Side-chain preferences of a minibinder against the ribonuclease P protein

A phenylalanine projects from a helix of the ribonuclease P protein component of Rhodocyclales, offering an aromatic face within a site otherwise rich in arginine. This protein was the target for a 67-residue minibinder. All structures and binding outcomes described here came from computational prediction, and none was measured experimentally.

The target sequence was: MPRAVVDQGFRGEHRLRKTDEFSSVFAFRRTLRGKHFELLFRPNAKASARLGVIIAKKFARSAVKRNLIRRIVRESFRLSRGGLPERDIVVRLAIRPNAPDRRALRSEIDELFARLSQ

The starting binder sequence was: QLHVDFDKFSPEQKALALKELDKTMAEYEKALKDTDLDFVGSPGLAEEFLFMQYMERFLKKAQKIAQ

Backbone model:
């Protein structure tokens, strides 16, 4: 599906129509916002919540820091998973965190997952 | 809702929309290079959501071209 949108060999009208096929999918996506993280989520047809993580390098330049943030998010998700709704959930780092911020980031993501569980 | 009926665009509107689409796709490709995506538990989910964010941006711009 992304291929047809970017493929320069397709006629322009076809490329444009392919982009509109995504409009109904976007209508069901929801967002929760924290201080540094956004949760993007949508219904899924699976038996459980699924997790993805997006960290733009401009918000955490060090690979060590990005790995730390991913571990914080994954551990919070693992511990919260039994109470989370059956959704696709993507955690995006949306604001550069100040150091030292490990405990603050963990508390933030725990709260965001708890809001989904309500 | 972000529905756009491109078949009703004039040739000028289609040209503007295609230019904007090409710009959006270039921005998406750059973002993929500049972003760490974690695929644990669901390969491709984070990438799919990133792509959807860029398509949402494009469709909002296409709605303005239609006006």
């Amino acid at each position: 599906m992304p291929r047809a949108v970017v493929d320069q060999g397709f006629r322009g009208e076809h490329r444009l129509r392919k982009t509109d096929e995504f409009s109904s999918v976007f209508a069901f996506r929801r967002t929760l916002r924290g201080k540094h993280f956004e949760l993007l989520f949508r219904p899924n047809a699976k038996a459980s919540a699924r997790l993805g993580v997006i960290i733009a390098k401009k918000f955490a330049r060090s690979a060590v820091k990005r790995n730390l943030i991913r571990r914080i998010v994954r551990e919070s998700f693992r511990l919260s998973r039994g109470g989370l709704p059956e959704r696709d959930i993507v955690v995006r780092l949306a604001i550069r965190p100040n150091a030292p911020d490990r405990r603050a980031l963990r508390s933030e993501i725990d709260e965001l997952f708890a809001r989904l569980s309500q | 809702q972000l529905h756009v009926d491109f078949d009703k665009f004039s040739p000028e509107q289609k040209a503007l929309a295609l230019k904007e689409l090409d710009k959006t796709m270039a921005e998406y490709e750059k973002a993929l290079k500049d972003t760490d995506l974690d695929f644990v538990g669901s390969p491709g989910l984070a990438e799919e959501f990133l792509f959807m964010q860029y398509m949402e941006r494009f469709l909002k711009k296409a709605q303005k071209i239609a006006q």

In the starting model, that phenylalanine, target Phe26, lay against the binder's second helix, which also covered part of the target's sheet. A binder strand paired with target Val53 and Ile55 and presented aspartates to nearby arginines, while the binder's opening loop and first helix met the target around Leu16 and Asp20. Each candidate was made from the running best, initially the starting design, and compared with it.

The first candidate carried tryptophan in place of binder Glu48, which had formed a salt bridge with target Arg42. It ranked worse and was set aside. The complex could not be modelled reliably, so the loss of that charge pair remained only a plausible explanation.

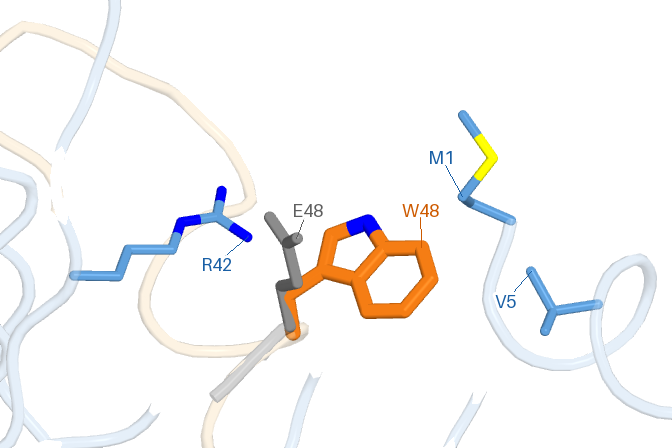
Tryptophan (orange) in place of binder Glu48 (gray), with target Met1, Val5 and Arg42 (blue). Dashes in these pictures mark polar contacts in a single prediction; the discussion ignores those that don't recur across predictions.

Next came glutamate in place of binder Asp7, a loop residue paired with target Arg17, and methionine in place of binder Leu59, which had rested on target Ser23 and Phe26. Together they were predicted to boost binding, and this candidate became the running best. The glutamate kept the salt bridge, while the methionine only grazed target Thr19, Asp20 and Phe26. Elsewhere, binder Leu2 reached target Phe26, and binder Val40 gained packing and a backbone hydrogen bond with target Leu51. The longer strand pairing may have helped, but neither substitution could be credited alone.

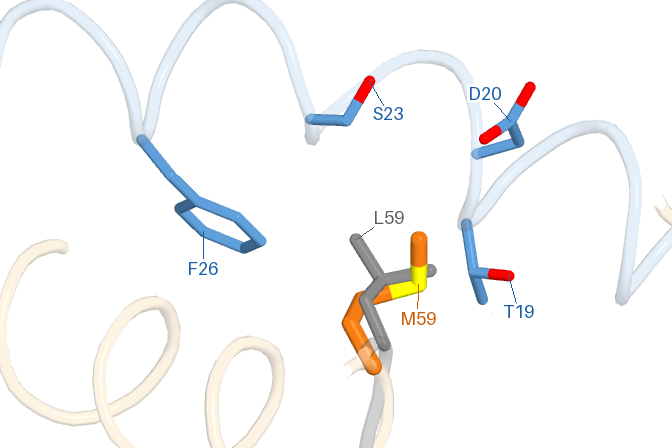
Methionine in place of binder Leu59, with target Thr19, Asp20, Ser23 and Phe26.

Methionine was then tried in place of binder Leu45, a second-helix residue seated against target Arg50, Leu51, Asp88 and Val90. The candidate ranked far worse, and leucine stayed. No dependable placement of the binder emerged, although this patch of sheet may suit a compact, branched side chain better than a long, flexible one.

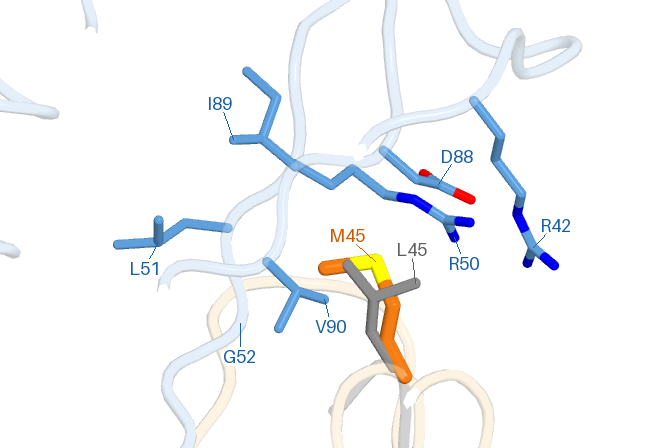
Methionine in place of binder Leu45, with target Arg50, Leu51, Asp88 and Val90.

Another candidate combined tyrosine in place of binder Gly41, tyrosine in place of Glu47 and leucine in place of Glu56. The first two positions had only brushed target Arg50 and Met1, respectively, whereas the third had formed a salt bridge with target Arg29. The set was predicted to diminish binding and was dropped. Binder Tyr41 lay against target Leu51, Phe77 and Arg81, the other tyrosine found no lasting partner, and the leucine scarcely reached target Ser23. Losing the salt bridge, along with the recently gained contacts of binder Leu2 and Val40, perhaps outweighed the new packing.

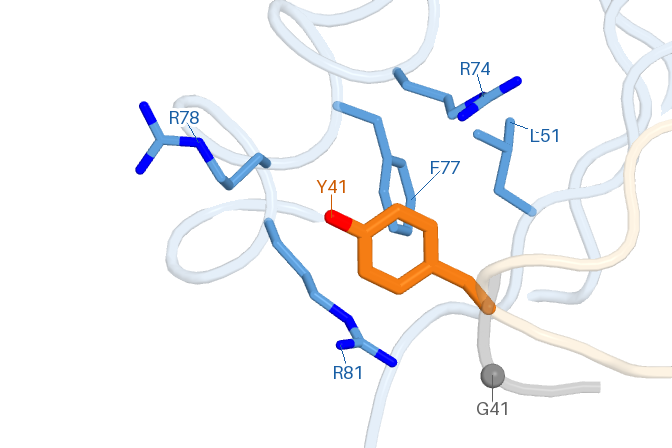
Tyrosine in place of binder Gly41, with target Leu51, Phe77 and Arg81.

On the binder strand, aspartate was introduced in place of Phe39, which had made only glancing contact with target Leu51 and Arg74. This ranked better and was carried forward. The new residue formed a backbone-mediated hydrogen bond with target Arg74. Farther away, binder Leu21 moved from target Thr19 to Val6, and binder Tyr28 and Glu29 engaged target Arg3. A small acid probably suited these positively charged surroundings better than an underused aromatic ring.

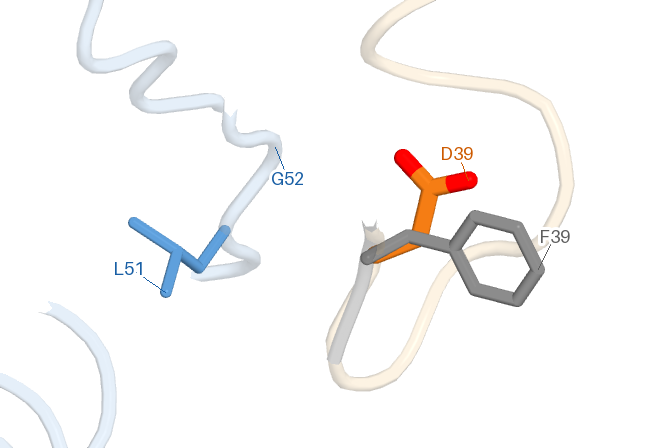
Aspartate in place of binder Phe39, with target Leu51 and Gly52.

The same strand next received asparagine in place of Asp36, which had formed a salt bridge with target Arg66 and a backbone hydrogen bond with target Ile55. The substitution was predicted to diminish binding greatly and was discarded. Asparagine preserved the backbone pairing and still hydrogen-bonded to the arginine, but the salt bridge was gone, as were some distant contacts of the binder's first helix. Because the two side chains are almost identical in shape, the comparison pointed to the negative charge itself.

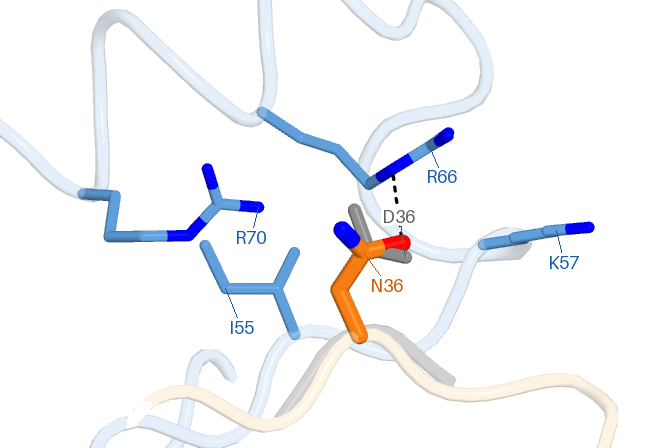
Asparagine in place of binder Asp36, with target Ile55, Lys57, Arg66 and Arg70.

Tryptophan in place of binder Phe6, which had touched target Leu16 and Asp20, was paired with methionine in place of binder Leu37, which had lain on target Ile54. The pair ranked worse, and neither was kept. The tryptophan hydrogen-bonded to target Asp20 and the backbone of Leu16, but the methionine merely skimmed target Val53 and Ile54. Looser strand packing may have cancelled any gain in the loop, though the two effects were not separable.

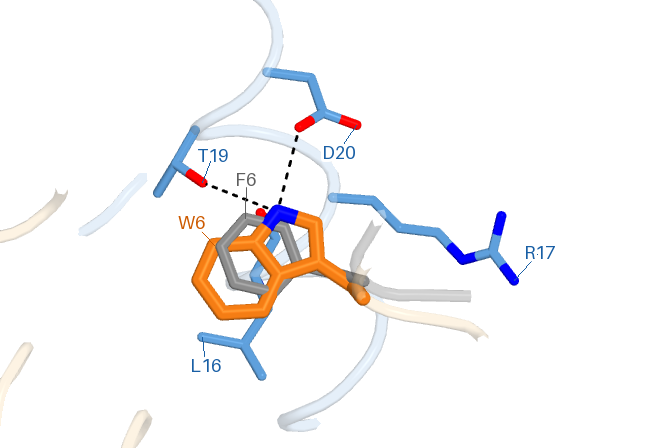
Tryptophan in place of binder Phe6, with target Leu16, Arg17, Thr19 and Asp20.

A further candidate had lysine in place of binder Leu45, the residue nestled among target Arg50, Leu51, Asp88 and Val90. It ranked far worse than the running best. Lysine formed a salt bridge with target Asp88, but brought its positive charge close to target Arg42 and Arg50 and gave up the nonpolar contacts. Repulsion probably contributed, and the earlier result with uncharged methionine suggested that leucine's shape mattered too.

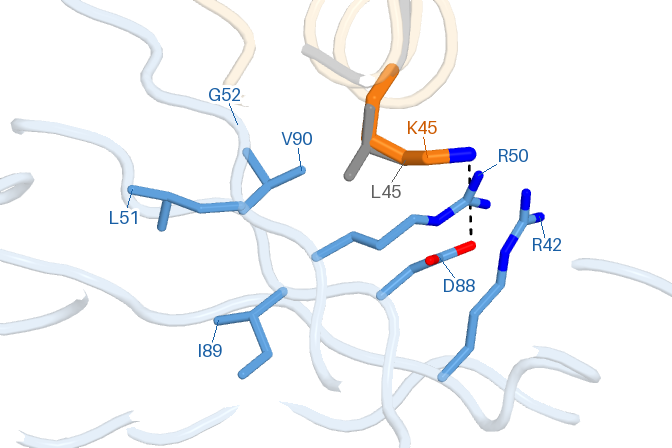
Lysine in place of binder Leu45, with target Arg42, Arg50, Asp88 and Val90.

Near the binder's amino terminus, phenylalanine was put in place of Leu2, which had leaned on target Phe26. Predicted binding was essentially unchanged, so leucine remained. The new ring held no consistent contact with the target, implying that packing from this loop position contributed little.

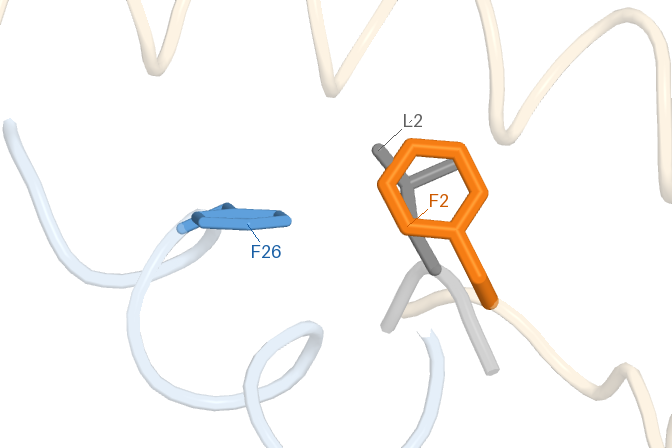
Phenylalanine in place of binder Leu2, with target Phe26.

Valine in place of binder Leu2 was then combined with glutamine in place of Asp39, altering residues that had contacted target Phe26 and Arg74, respectively. This combination was predicted to diminish binding sharply and was not retained. The valine only brushed target Ser23, and the glutamine lost the hydrogen bond, staying in marginal contact with target Leu51 and Arg74. Neighbouring binder Asp38 also stopped packing against that arginine. Given the earlier tolerance at position 2, removal of the acid seemed the likelier cause, though it was not tested alone.

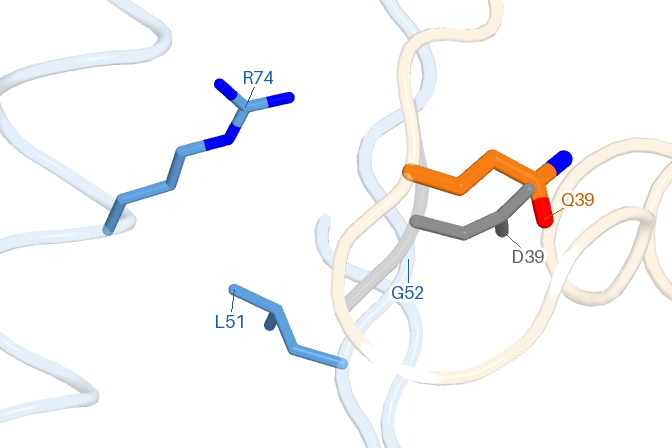
Glutamine in place of binder Asp39, with target Leu51, Gly52 and Arg74.

In the binder's second helix, methionine in place of Phe49 accompanied threonine in place of Met59. The original ring had spanned target Arg29, Leu40, Arg42 and Val90, and the original methionine had touched target Asp20 and Phe26. The result ranked far worse and was rejected. Position 49 retained only target Val90, and position 59 had no stable partner. Both had surrendered packing, so either or both could have been responsible.

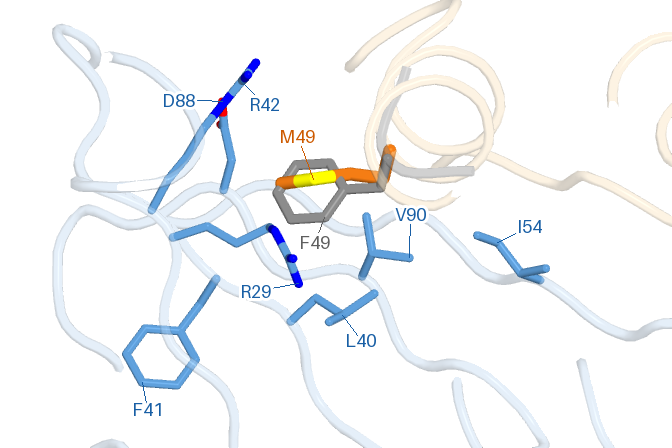
Methionine in place of binder Phe49, with target Arg29, Leu40, Arg42 and Val90.

Glutamine in place of binder Glu29 neutralised a first-helix residue that had paired with target Arg3 while lying near the like charge of target Asp7. The ranking hardly moved, and the running best stood. Glutamine made no persistent target contact, so an attraction and a repulsion may have been removed together.

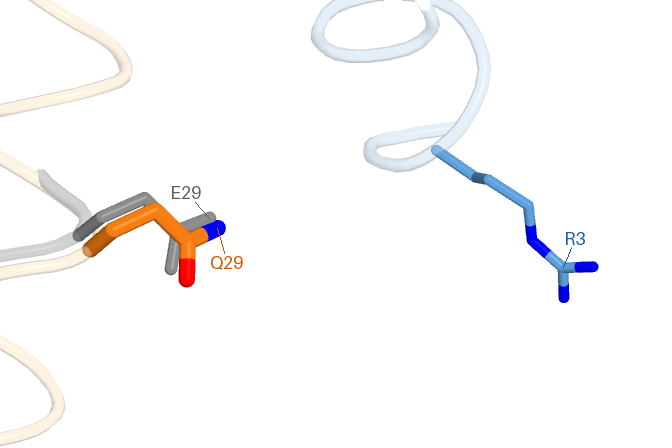
Glutamine in place of binder Glu29, with target Arg3.

The following candidate bore methionine in place of binder Leu2, the loop residue beside target Phe26. It ranked about level with the running best and was not adopted. Methionine made only a faint contact with target Ser23, and the binder's contacts with target Arg3 and Val6 lapsed. These, like the leucine's own packing, appeared dispensable.

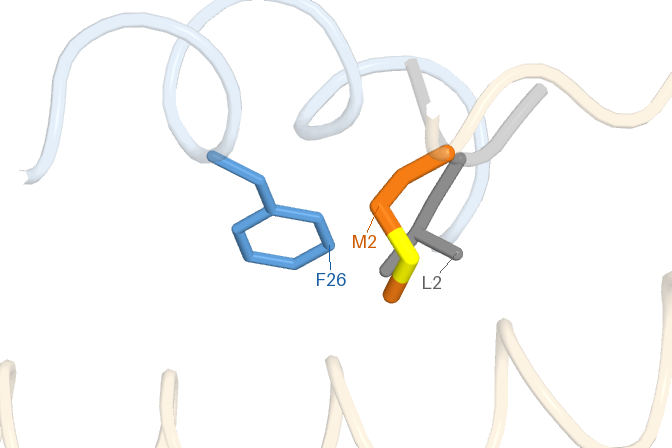
Methionine in place of binder Leu2, with target Phe26.

Tyrosine was examined in place of binder Glu56, which had both rested against target Phe26 and formed a salt bridge with target Arg29. It was predicted to diminish binding severely, and glutamate was kept. The modelled arrangement was too uncertain for contacts to be read, but a bulky neutral ring could not have replaced the charge pair and may have crowded the site.

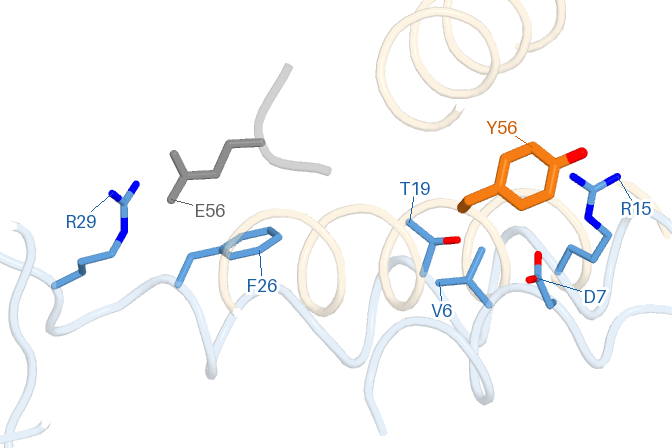
Tyrosine in place of binder Glu56, overlaid on the earlier design's pose, with target residues including Phe26 and Arg29.

Three binder substitutions then came together: glutamate in place of Leu18, phenylalanine in place of Tyr28 and arginine in place of Glu47. The leucine had touched target Gly12 and Leu16, the tyrosine had touched target Arg3, and position 47 had lacked a regular partner. The candidate ranked better and became the running best. Binder Glu18 formed a salt bridge with target Arg15 while still lying on target Leu16, whereas the other two new residues made no sustained target contact. Binder Leu21 and Met25 also settled against target Phe10. The added charge pair offered the most direct explanation, although no variant isolated it.

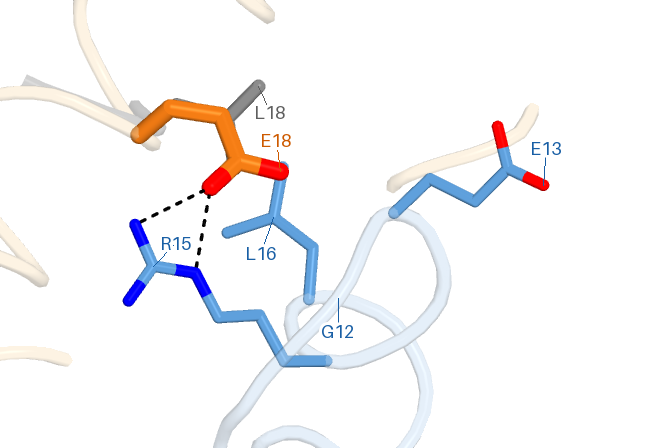
Glutamate in place of binder Leu18, with target Gly12, Glu13, Arg15 and Leu16.

That design received glutamine in place of Leu21, glutamate in place of Asp22 and aspartate in place of Glu56. The leucine had packed among target Phe10, Arg15 and Thr19, and the two acids had paired with target Arg15 and Arg29, respectively. This candidate ranked far worse and went no further. Binder positions 21 and 22 both disengaged, and the opening loop lost contacts with target Asp20, although the shorter acid at position 56 kept its salt bridge while leaving target Phe26. A polar residue in a packed position may have unseated the first helix, but the altered reach of either acid could also have mattered.

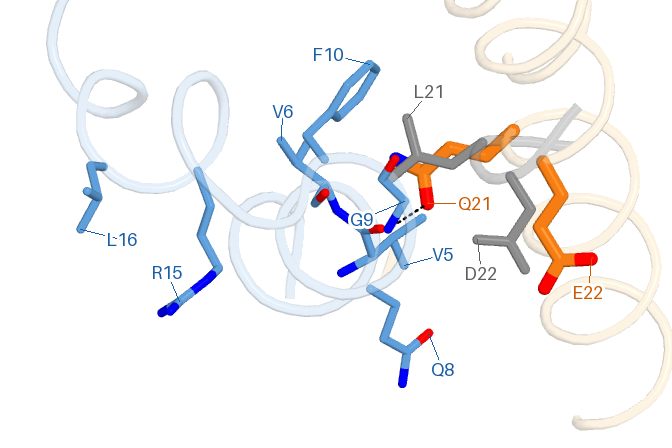
Glutamine in place of binder Leu21 and glutamate in place of Asp22, with target Val6, Phe10, Arg15 and Leu16.

Histidine was tried in place of binder Phe28, which had maintained no contact with the target. The substitution was predicted to diminish binding and was not kept. Histidine likewise found no partner, so local contacts did not explain the result. Binder His3 and Val4 lost their hydrogen bonds to target Asp20, and binder Met25 left target Phe10, suggesting an indirect effect on the binder's shape or seating.

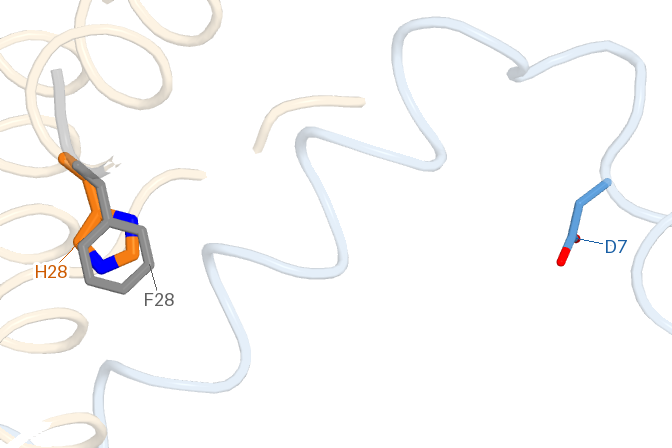
Histidine in place of binder Phe28, with target Asp7.

The best design overall thus carried Glu7, Glu18, Phe28, Asp39, Arg47 and Met59 as its changes from the start. It ranked far better than the starting binder, and its interface was predicted with confidence.

Its sequence was: QLHVDFEKFSPEQKALAEKELDKTMAEFEKALKDTDLDDVGSPGLAREFLFMQYMERFMKKAQKIAQ

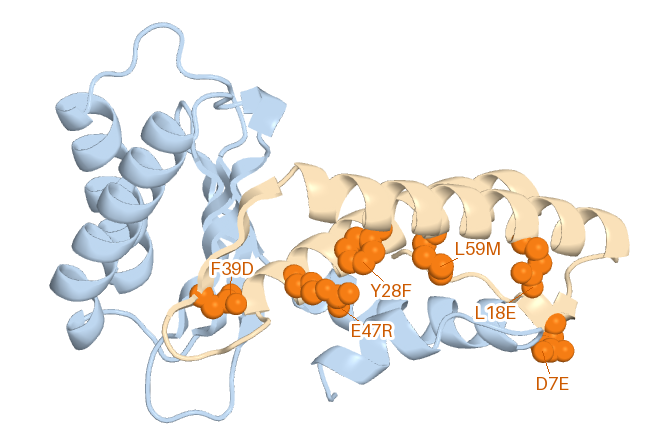
The final complex, with the target in pale blue, the binder in pale orange and side chains that differ from the start as orange spheres.

Taken together, the predictions favored a binder that paired a strand with the edge of the target's sheet and met the surrounding arginines with acids. The clearest case was binder Asp36 opposite target Arg66, where even the matching amide served poorly. Binder Asp38 and Asp39 near target Arg74, Glu48 at target Arg42 and Glu56 at target Arg29 followed the same pattern. So, on less direct evidence, did binder Glu18 and Asp22 at target Arg15, and an acid at binder position 7 facing target Arg17.

Between these charges, the predictions favored well-fitted nonpolar side chains, most clearly leucine at binder position 45. Combined substitutions also supported keeping binder Phe49 over target Leu40 and Val90, binder Leu37 on target Ile54, binder Leu21 against target Phe10 and binder Met59 beside target Phe26. Binder positions 2 and 29 tolerated some change, whereas position 28 preferred phenylalanine to histidine despite lying off the interface. The changes to avoid, by these predictions, were neutralising the strand's acids, putting large aromatics in place of the second helix's salt-bridging glutamates, bringing a positive charge up against the target's arginines, and exchanging closely packed leucine or phenylalanine for flexible or polar residues.